# Single-residue edits to a minibinder against a MarR family regulator

The target is a bacterial MarR family transcriptional regulator.

Target sequence: MPHRFPEFDLQRFLAYRLARAAQHLSEELARRYRDRFGISIPEWRVLAHLAYSGDVSVRDIEIRTGMEKSQVSRAAARLEAAGHVAKQVNECDRRLVSLSLTPGGCDLMAELLPVALAYQAEIEQRLGGALAGFEAGLDRLIGAAEDPADDRGDNRVERREERHDPAA

Starting binder sequence: MSLRESLEKYFPEEEAEEIVSAYERVKRAGLEELAERIERGVSEFERAERRPSRGGLEFSRRQWLGYLLFLARTYSERVAAAERERRA

Backbone model:
Amino acid sequence: MPHRFPEFDLQRFLAYRLARAAQHLSEELARRYRDRFGISIPEWRVLAHLAYSGDVSVRDIEIRTGMEKSQVSRAAARLEAAGHVAKQVNECDRRLVSLSLTPGGCDLMAELLPVALAYQAEIEQRLGGALAGFEAGLDRLIGAAEDPADDRGDNRVERREERHDPAA
Amino acid sequence: MSLRESLEKYFPEEEAEEIVSAYERVKRAGLEELAERIERGVSEFERAERRPSRGGLEFSRRQWLGYLLFLARTYSERVAAAERERRA
């Protein structure tokens, strides 16, 4: 069958290619976490955000990771059942449930983080001389500053639309 | 090269001191496995820093700093908790 729109090649459309690349990279990391630790990518994102931001609500994780509330809730429940995360009711407002890493969750994160960093290094190796151009391109497409001043330990919830915080 | 020398070469003094201080507390507490984890983290960071890369290394360096600070803060609290339990 001839193509109905032969001038358009979906395989060269940048938005499609970016989505495919993101999916491929996410699947590669997912296999490493699943095979060694039995951890899913939603669970990794919850853990990573807790390690980065400290104790936060399910809503804060939803906002920062782009995950749906049901995904965050299910991942948090699995992590709680496995002993890695604890839920705490806010004493001032019982509608607010905070999540925190348990000592076991912290021990797990100490093992998960080097895997993510090693994977980052593999991506950099794979890109080689193209790395700088690729990063510059991503910055222009995302519009985020590359080096935010955030070593003060502040929570980033109040800037929910200006900054994308990708996990893994 | 000492842990302090490695960290001060790449990171701000305050953050390097936080990591070194936690490491020394962990060692004084006899928690050798935790101390070794910090040592390995610094070694892995140094190995990553020796790999040449054109641009973008600041992101990776900040991620390594985040990891080392995570270890430092987690293990400092572990030492403090163990001390509270021994005195209770």
């Amino acid at each position: 069958m001839p193509h109905r729109f032969p001038e358009f090649d979906l395989q060269r459309f940048l938005a499609y290619r970016l989505a495919r690349a993101a999916q491929h990279l996410s699947e590669e990391l997912a296999r490493r976490y699943r095979d060694r630790f039995g951890i899913s990518i939603p669970e990794w994102r919850v853990l990573a955000h807790l390690a980065y931001s400290g104790d936060v609500s399910v809503r804060d994780i939803e906002i920062r990771t782009g995950m749906e509330k049901s995904q965050v809730s299910r991942a948090a429940a699995r992590l709680e059942a496995a002993g890695h995360v604890a839920k705490q009711v806010n004493e001032c407002d019982r509608r607010l449930v905070s999540l925190s890493l348990t000592p076991g969750g912290c021990d797990l994160m100490a093992e998960l983080l080097p895997v993510a960093l090693a994977y980052q290094a593999e991506i950099e190796q794979r890109l080689g001389g193209a790395l700088a151009g690729f990063e510059a391109g991503l910055d222009r497409l995302i519009g985020a500053a590359e080096d935010p001043a955030d070593d003060r330990g502040d929570n980033r919830v109040e800037r929910r639309e200006e900054r994308h915080d990708p996990a893994a | 090269m000492s842990l302090r020398e490695s960290l001060e070469k790449y990171f701000p003094e305050e953050e390097a001191e936080e990591i070194v201080s936690a490491y020394e507390r962990v060692k004084r507490a006899g928690l050798e496995e935790l101390a070794e984890r910090i040592e390995r983290g610094v070694s892995e960071f140094e190995r990553a820093e020796r790999r040449p890369s054109r641009g973008g290394l600041e992101f990776s360096r900040r991620q390594w700093l985040g990891y080392l600070l995570f270890l430092a803060r987690t293990y400092s609290e572990r030492v403090a908790a163990a001390e509270r339990e021994r005195r209770a």

All structures and effects on binding described here come from computational prediction rather than laboratory measurement.

## 1. Valine in place of Leu71

Valine in place of Leu71, in the binder's fourth helix, is predicted to hurt binding. Leucine rests against the target's Ala110, whereas the shorter valine only grazes it, and the binder's neighbouring Phe70 also loses contact with that alanine. Because alanine has only a methyl side chain, the binder probably has to supply the reach needed to cover it. The starting design remains the parent sequence.

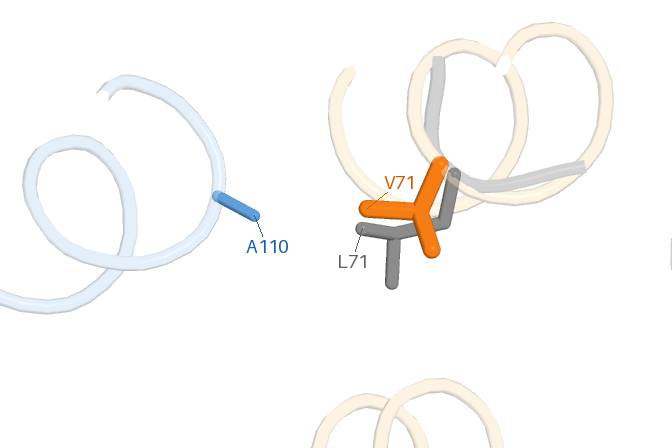
Valine in place of Leu71 near target Ala110, with the old side chain in gray, the new one in orange and the target's residues in blue. Each close-up shows one of several predicted models, with close polar atoms joined by dashes; a bond that most other predictions lack is treated as absent in the text.

## 2. Leucine in place of Gly56

In the computational screen, leucine in place of Gly56 leaves binding about the same. This loop glycine has no lasting contact with the target, and leucine merely brushes the target's Ala121. The pose shifts and the binder's Leu57 meets target Leu131, but the added nonpolar contact brings no clear benefit. The edit is not kept.

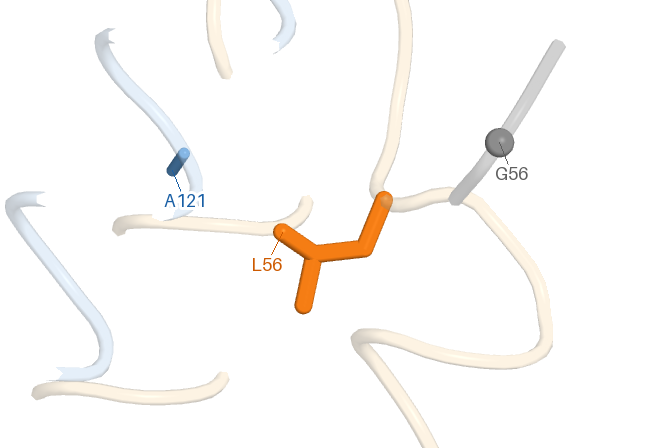
Leucine in place of Gly56 near target Ala121, with the old binder laid onto the new pose.

## 3. Aspartate in place of Tyr67

In this binder, aspartate in place of Tyr67 sharply reduces predicted binding. From the fourth helix, the tyrosine lies against the target's Ala110, Leu113, Pro114 and Leu117 and hydrogen-bonds to the backbone of Ala110. The variant yields no reliable model of the complex, so its contacts cannot be described. A short, charged side chain is probably a poor substitute for an aromatic ring on this nonpolar patch, and Tyr67 stays.

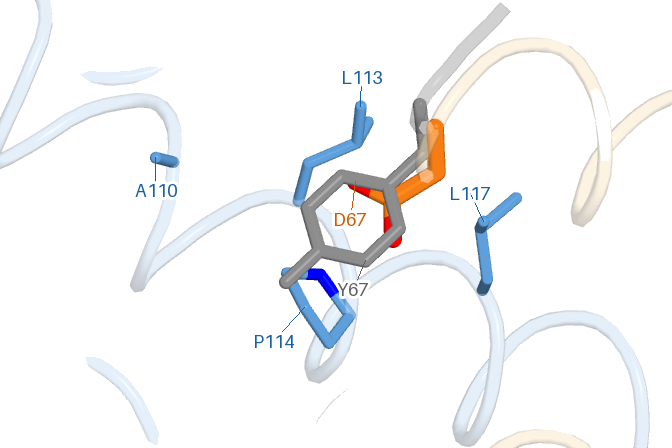
Aspartate in place of Tyr67, shown with target Ala110, Leu113, Pro114 and Leu117.

## 4. Aspartate in place of Glu15

With aspartate introduced in place of Glu15, the binder's predicted affinity falls. Neither residue engages the target consistently from this position in the second helix, although the pose shifts. The contacts do not explain the loss; aspartate's weaker tendency to form helices is one possible cause. The edit is discarded.

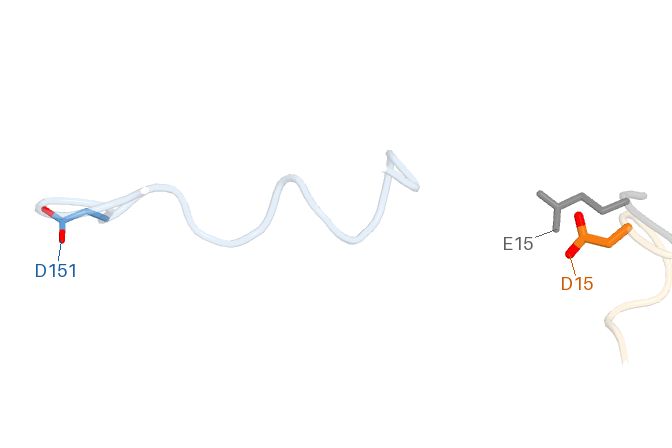
Aspartate in place of Glu15, shown with target Asp151.

## 5. Asparagine in place of Gln63

Asparagine in place of Gln63 is expected to be neutral for binding. Both amides sit against the target's Leu117 from the fourth helix, so the contact survives a shorter side chain. Elsewhere, the binder's Arg40 gains a salt bridge with target Glu111, while its Phe70 loses contact with target Ala110. These differences may offset one another or may simply matter little. The parent sequence is unchanged.

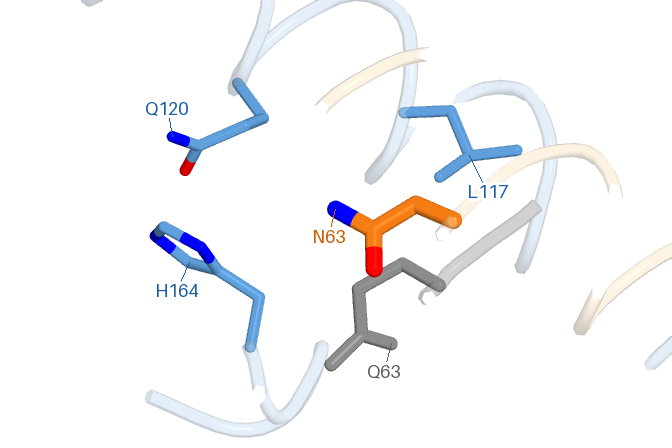
Asparagine in place of Gln63, shown with target Leu117, Gln120 and His164.

## 6. Tryptophan in place of Phe70

In the screen, tryptophan in place of Phe70 is predicted to strengthen binding. Phenylalanine, in the fourth helix, occupies a largely nonpolar site formed by the target's Ala51, Cys106, Met109, Ala110 and Leu113. Tryptophan keeps these partners and adds a hydrogen bond to the backbone of Ala51. Its larger ring plausibly fills the site more completely, and its ring NH offers a donor that phenylalanine lacks.

The pose also shifts, and the binder's third helix gains contacts: Arg37 with target Ala110, Glu44 with target Pro114, and a salt bridge from Arg40 to target Glu111. Some of the benefit may lie in this broader interface. The Trp70 variant becomes the parent sequence.

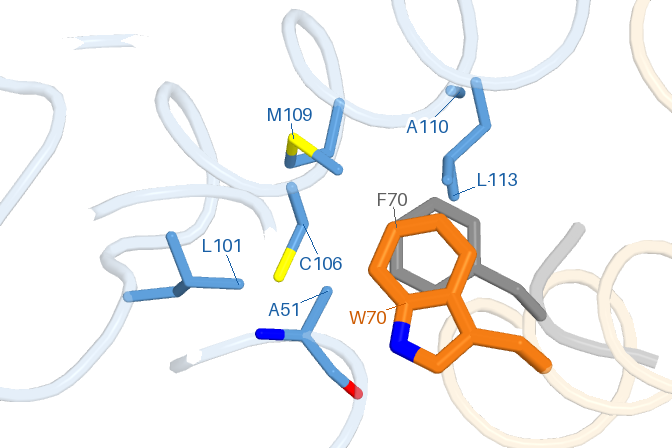
Tryptophan in place of Phe70, shown with target Ala51, Leu101, Cys106, Met109, Ala110 and Leu113.

## 7. Asparagine in place of Thr74

In this binder, asparagine in place of Thr74 does not appreciably alter predicted binding. Threonine, one helical turn beyond Trp70, sits against the target's Cys106, which the more polar asparagine hardly reaches. Loosening this contact costs little, suggesting that it is a minor one. The edit is not carried forward.

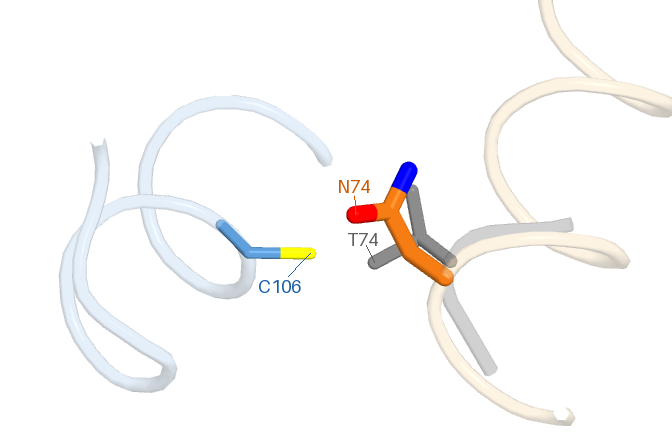
Asparagine in place of Thr74 near target Cys106.

## 8. Methionine in place of Arg37

With methionine introduced in place of Arg37, the computed affinity for the target drops. From the third helix, arginine lies against the target's Ala110 and Glu111, forming a hydrogen bond to the backbone of the former and a salt bridge with the latter. Methionine still touches both residues but makes neither polar interaction, and the pose shifts. The comparison suggests that a long side chain is not enough here without the charged, hydrogen-bonding tip. Arg37 is retained.

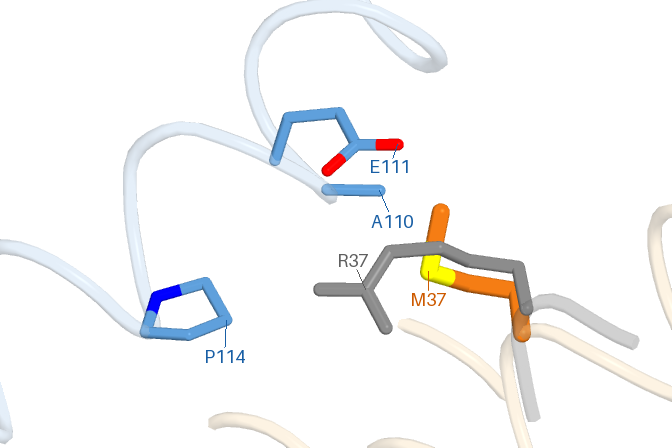
Methionine in place of Arg37, shown with target Ala110, Glu111 and Pro114.

## 9. Phenylalanine in place of Pro52

Phenylalanine in place of Pro52 is modelled as neutral for binding. The loop proline has no regular partner on the target, whereas phenylalanine settles against the target's Ala121, Glu122 and Gln125. The binder's Ser60 also gains a hydrogen bond to target Glu124. These additions bring no clear gain, perhaps because such a polar surface offers an aromatic ring little reward. The parent sequence keeps its proline.

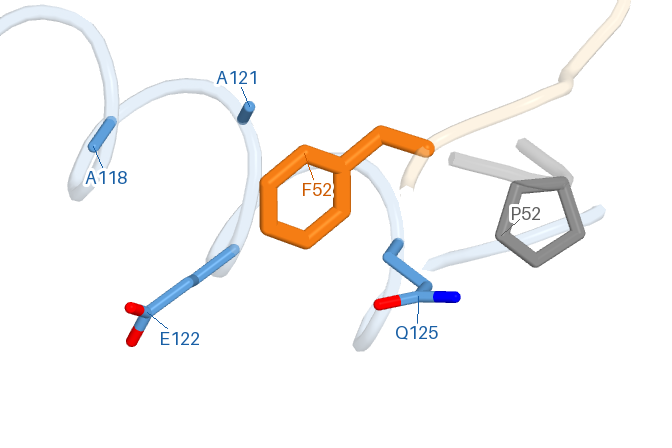
Phenylalanine in place of Pro52 near target Ala118, Ala121, Glu122 and Gln125, with the old binder laid onto the new pose.

## 10. Leucine in place of Phe59

The screen predicts that leucine in place of Phe59 leaves binding essentially unchanged. In the parent sequence, this phenylalanine near the start of the fourth helix only skims the target's Gln120 and Glu124. Leucine makes similarly faint contact with target Glu135. Neither nonpolar side chain appears to contribute much among these polar and acidic residues, and the edit is set aside.

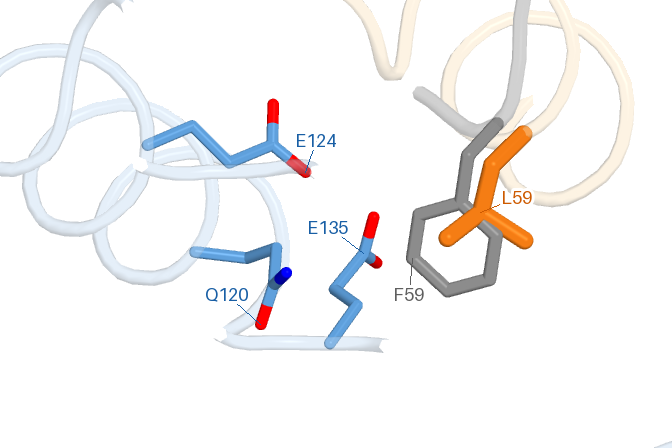
Leucine in place of Phe59, shown with target Gln120, Glu124 and Glu135.

## 11. Lysine in place of Arg62

In this binder, lysine in place of Arg62 has no clear effect on predicted binding. Although the position is in the fourth helix, neither side chain maintains contact with the target. The edit also preserves the positive charge, so an unchanged outcome is unsurprising. The parent sequence stands.

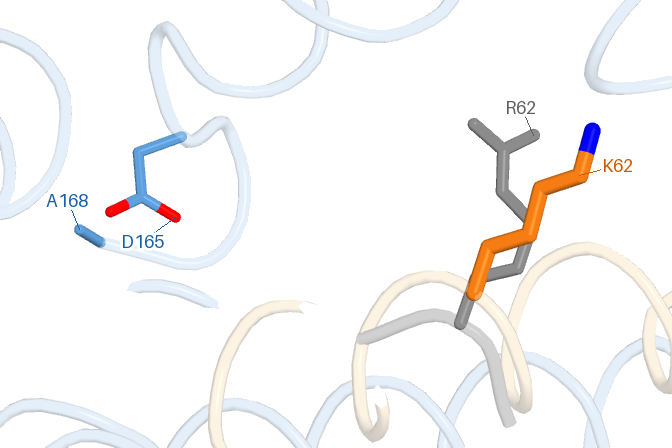
Lysine in place of Arg62, shown with target Asp165 and Ala168.

## 12. Valine in place of Pro52

With valine introduced in place of Pro52, the predicted affinity holds steady. Valine makes glancing contact with the target's Gln125, where proline has no persistent partner. Since both a small and a large hydrophobic replacement are neutral, this loop position seems to have little influence on binding. The edit is not adopted.

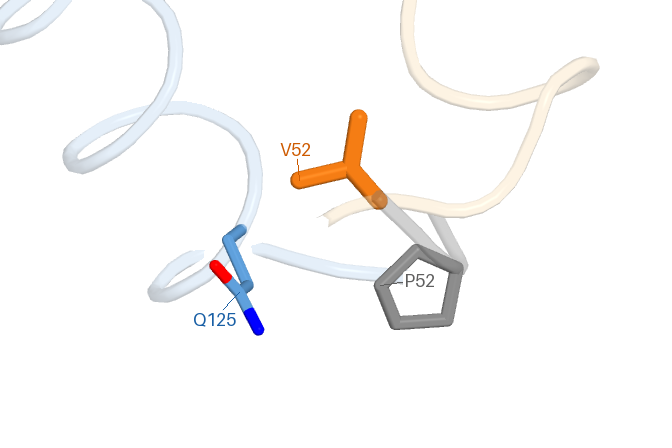
Valine in place of Pro52 near target Gln125.

## 13. Glutamine in place of Leu71

Glutamine in place of Leu71 is predicted to hurt binding severely. Leucine covers the target's Ala110, but with glutamine the complex cannot be modelled with confidence. Glutamine has ample length, yet its amide is presumably unwelcome in a nonpolar contact. Together with the valine variant, this suggests that position 71 needs both reach and hydrophobic character. Leu71 stays.

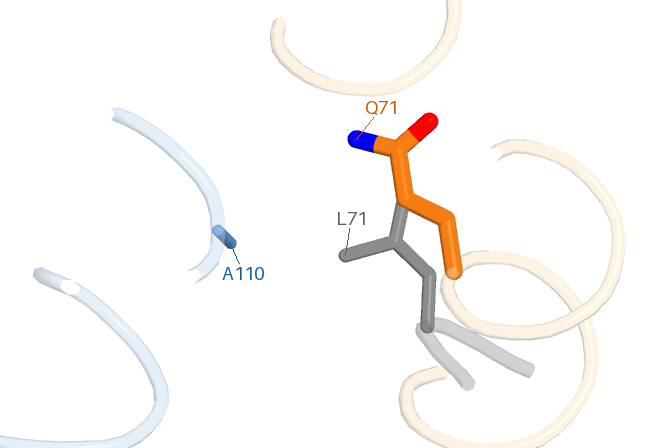
Glutamine in place of Leu71, shown with target Ala110.

## 14. Arginine in place of Phe59

In the computational screen, arginine in place of Phe59 strengthens binding. Phenylalanine has only marginal contact with the target's Gln120 and Glu124, whereas arginine forms a salt bridge with target Glu135. Leucine at this position also approaches Glu135 but gives no benefit, so the gain most likely comes from complementary charge rather than from removing the ring. This variant, carrying Arg59 and Trp70, becomes the parent sequence.

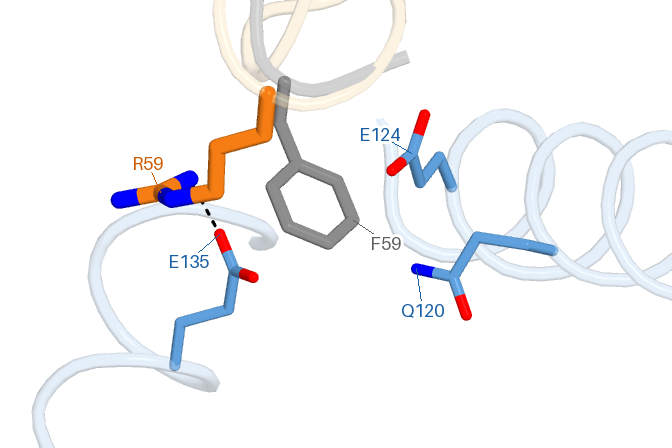
Arginine in place of Phe59, shown with target Gln120, Glu124 and Glu135.

## 15. Asparagine in place of Gln63

In the binder that now carries Arg59 and Trp70, asparagine in place of Gln63 does not noticeably alter predicted binding. The shorter amide again preserves the contact with the target's Leu117, while the binder's Glu44 loses its contact with target Pro114. Position 63 thus appears to accept either amide in both backgrounds. The parent sequence retains glutamine.

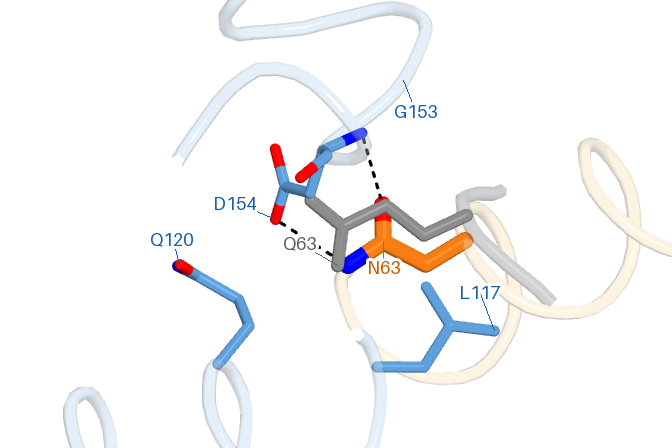
Asparagine in place of Gln63, shown with target Leu117, Gln120, Gly153 and Asp154.

## 16. Leucine in place of Tyr75

With leucine introduced in place of Tyr75, the predicted affinity falls steeply. This tyrosine in the fourth helix only lightly touches the target's Asp107 and Ala110. Leucine has no sustained target contact, although the binder's Arg37 gains one with Asp107. Such small differences do not account for so large a loss. Tyrosine may help to hold the binder's own helices in position, but that is conjecture. The edit is rejected.

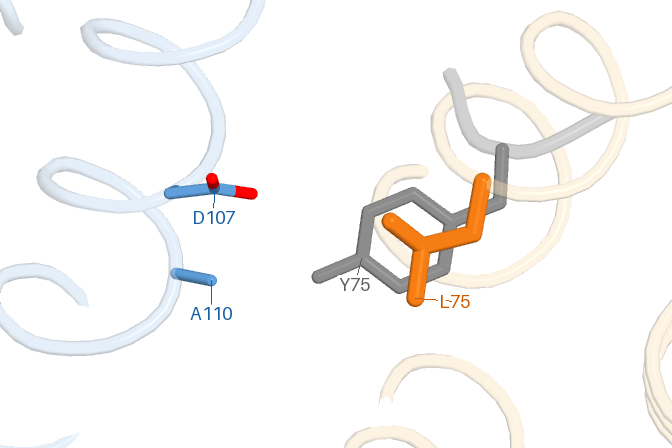
Leucine in place of Tyr75, shown with target Asp107 and Ala110.

## 17. Valine in place of Trp64

Valine in place of Trp64 is expected to hurt binding greatly. Tryptophan extends from the fourth helix across the target's Pro114 and Leu117, whereas valine scarcely reaches Leu117. The binder's Glu44 also loses contact with Pro114, and a new hydrogen bond from its Ser60 to target Glu124 evidently does not compensate. Both side chains are hydrophobic, so the likely deficit is in size and surface covered. Trp64 is retained.

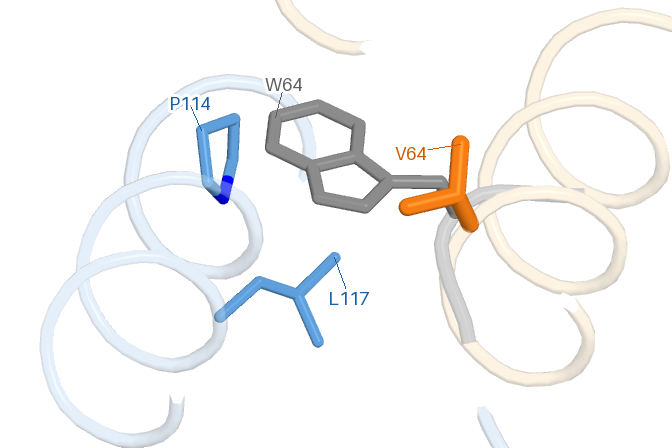
Valine in place of Trp64, shown with target Pro114 and Leu117.

## 18. Histidine in place of Arg54

The screen predicts little change in binding with histidine in place of Arg54. From a binder loop, either side chain lies against Gly128 in a loop of the target. Glycine offers no charged partner, which may explain why arginine's charge is dispensable here. The edit is not carried forward.

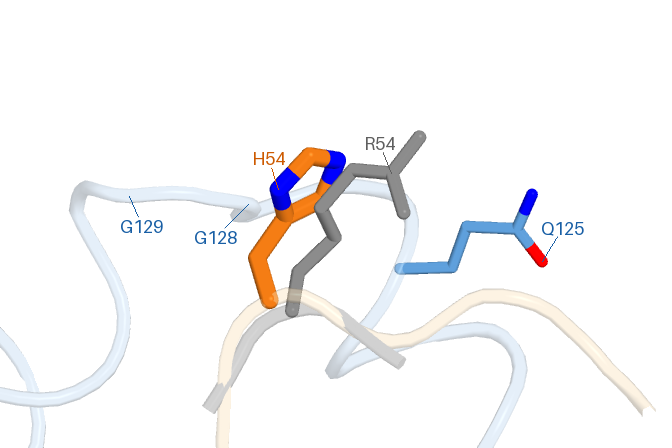
Histidine in place of Arg54, shown with target Gln125, Gly128 and Gly129.

## The final design and what the target favors

The best design is variant 14, which has tryptophan in place of Phe70 and arginine in place of Phe59. It is predicted to bind far better than the starting design, and its interface is modelled with confidence.

Final binder sequence: MSLRESLEKYFPEEEAEEIVSAYERVKRAGLEELAERIERGVSEFERAERRPSRGGLERSRRQWLGYLLWLARTYSERVAAAERERRA

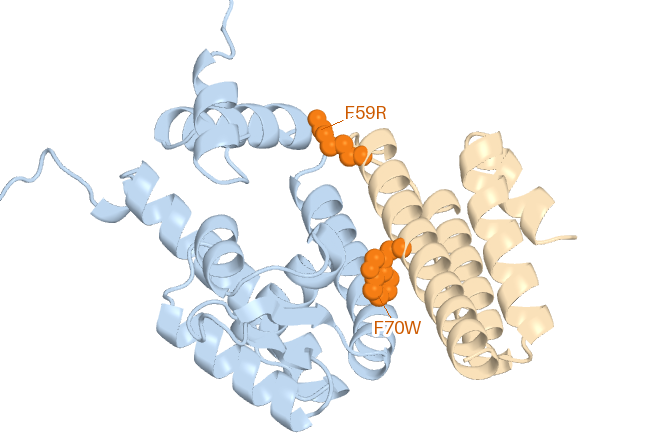
The whole final complex, with the target in pale blue, the binder in pale orange and the side chains that differ from the start as orange spheres.

The predictions favor large hydrophobic side chains on the binder's fourth helix, covering the target's helical surface from Cys106 to Leu117. Trp64 spans target Pro114 and Leu117, Tyr67 combines broad packing with a hydrogen bond to the backbone of target Ala110, and Leu71 covers that same alanine. Position 70 prefers tryptophan to phenylalanine in the site between target Ala51 and Leu113. Its hydrogen bond to Ala51 is absent from the final model, so packing may be the more dependable contribution.

Around this core, the predictions favor arginines facing the target's acidic residues, with binder Arg37 at Glu111 and Arg59 at Glu135. Binder Arg40 and Arg78 also form salt bridges, with target Glu111 and Asp107 respectively, though neither is tested by an edit.

The edits to avoid, on these predictions, are smaller side chains at binder positions 64 and 71, a short acidic residue at 67, a polar amide at 71 and loss of the charge at 37. Tyr75 and Glu15 are also best kept, despite having little or no contact with the target. Positions 52, 54, 56, 62, 63 and 74 tolerate the replacements tried, but extra hydrophobic contact from the loop at 52 or 56 brings no predicted gain.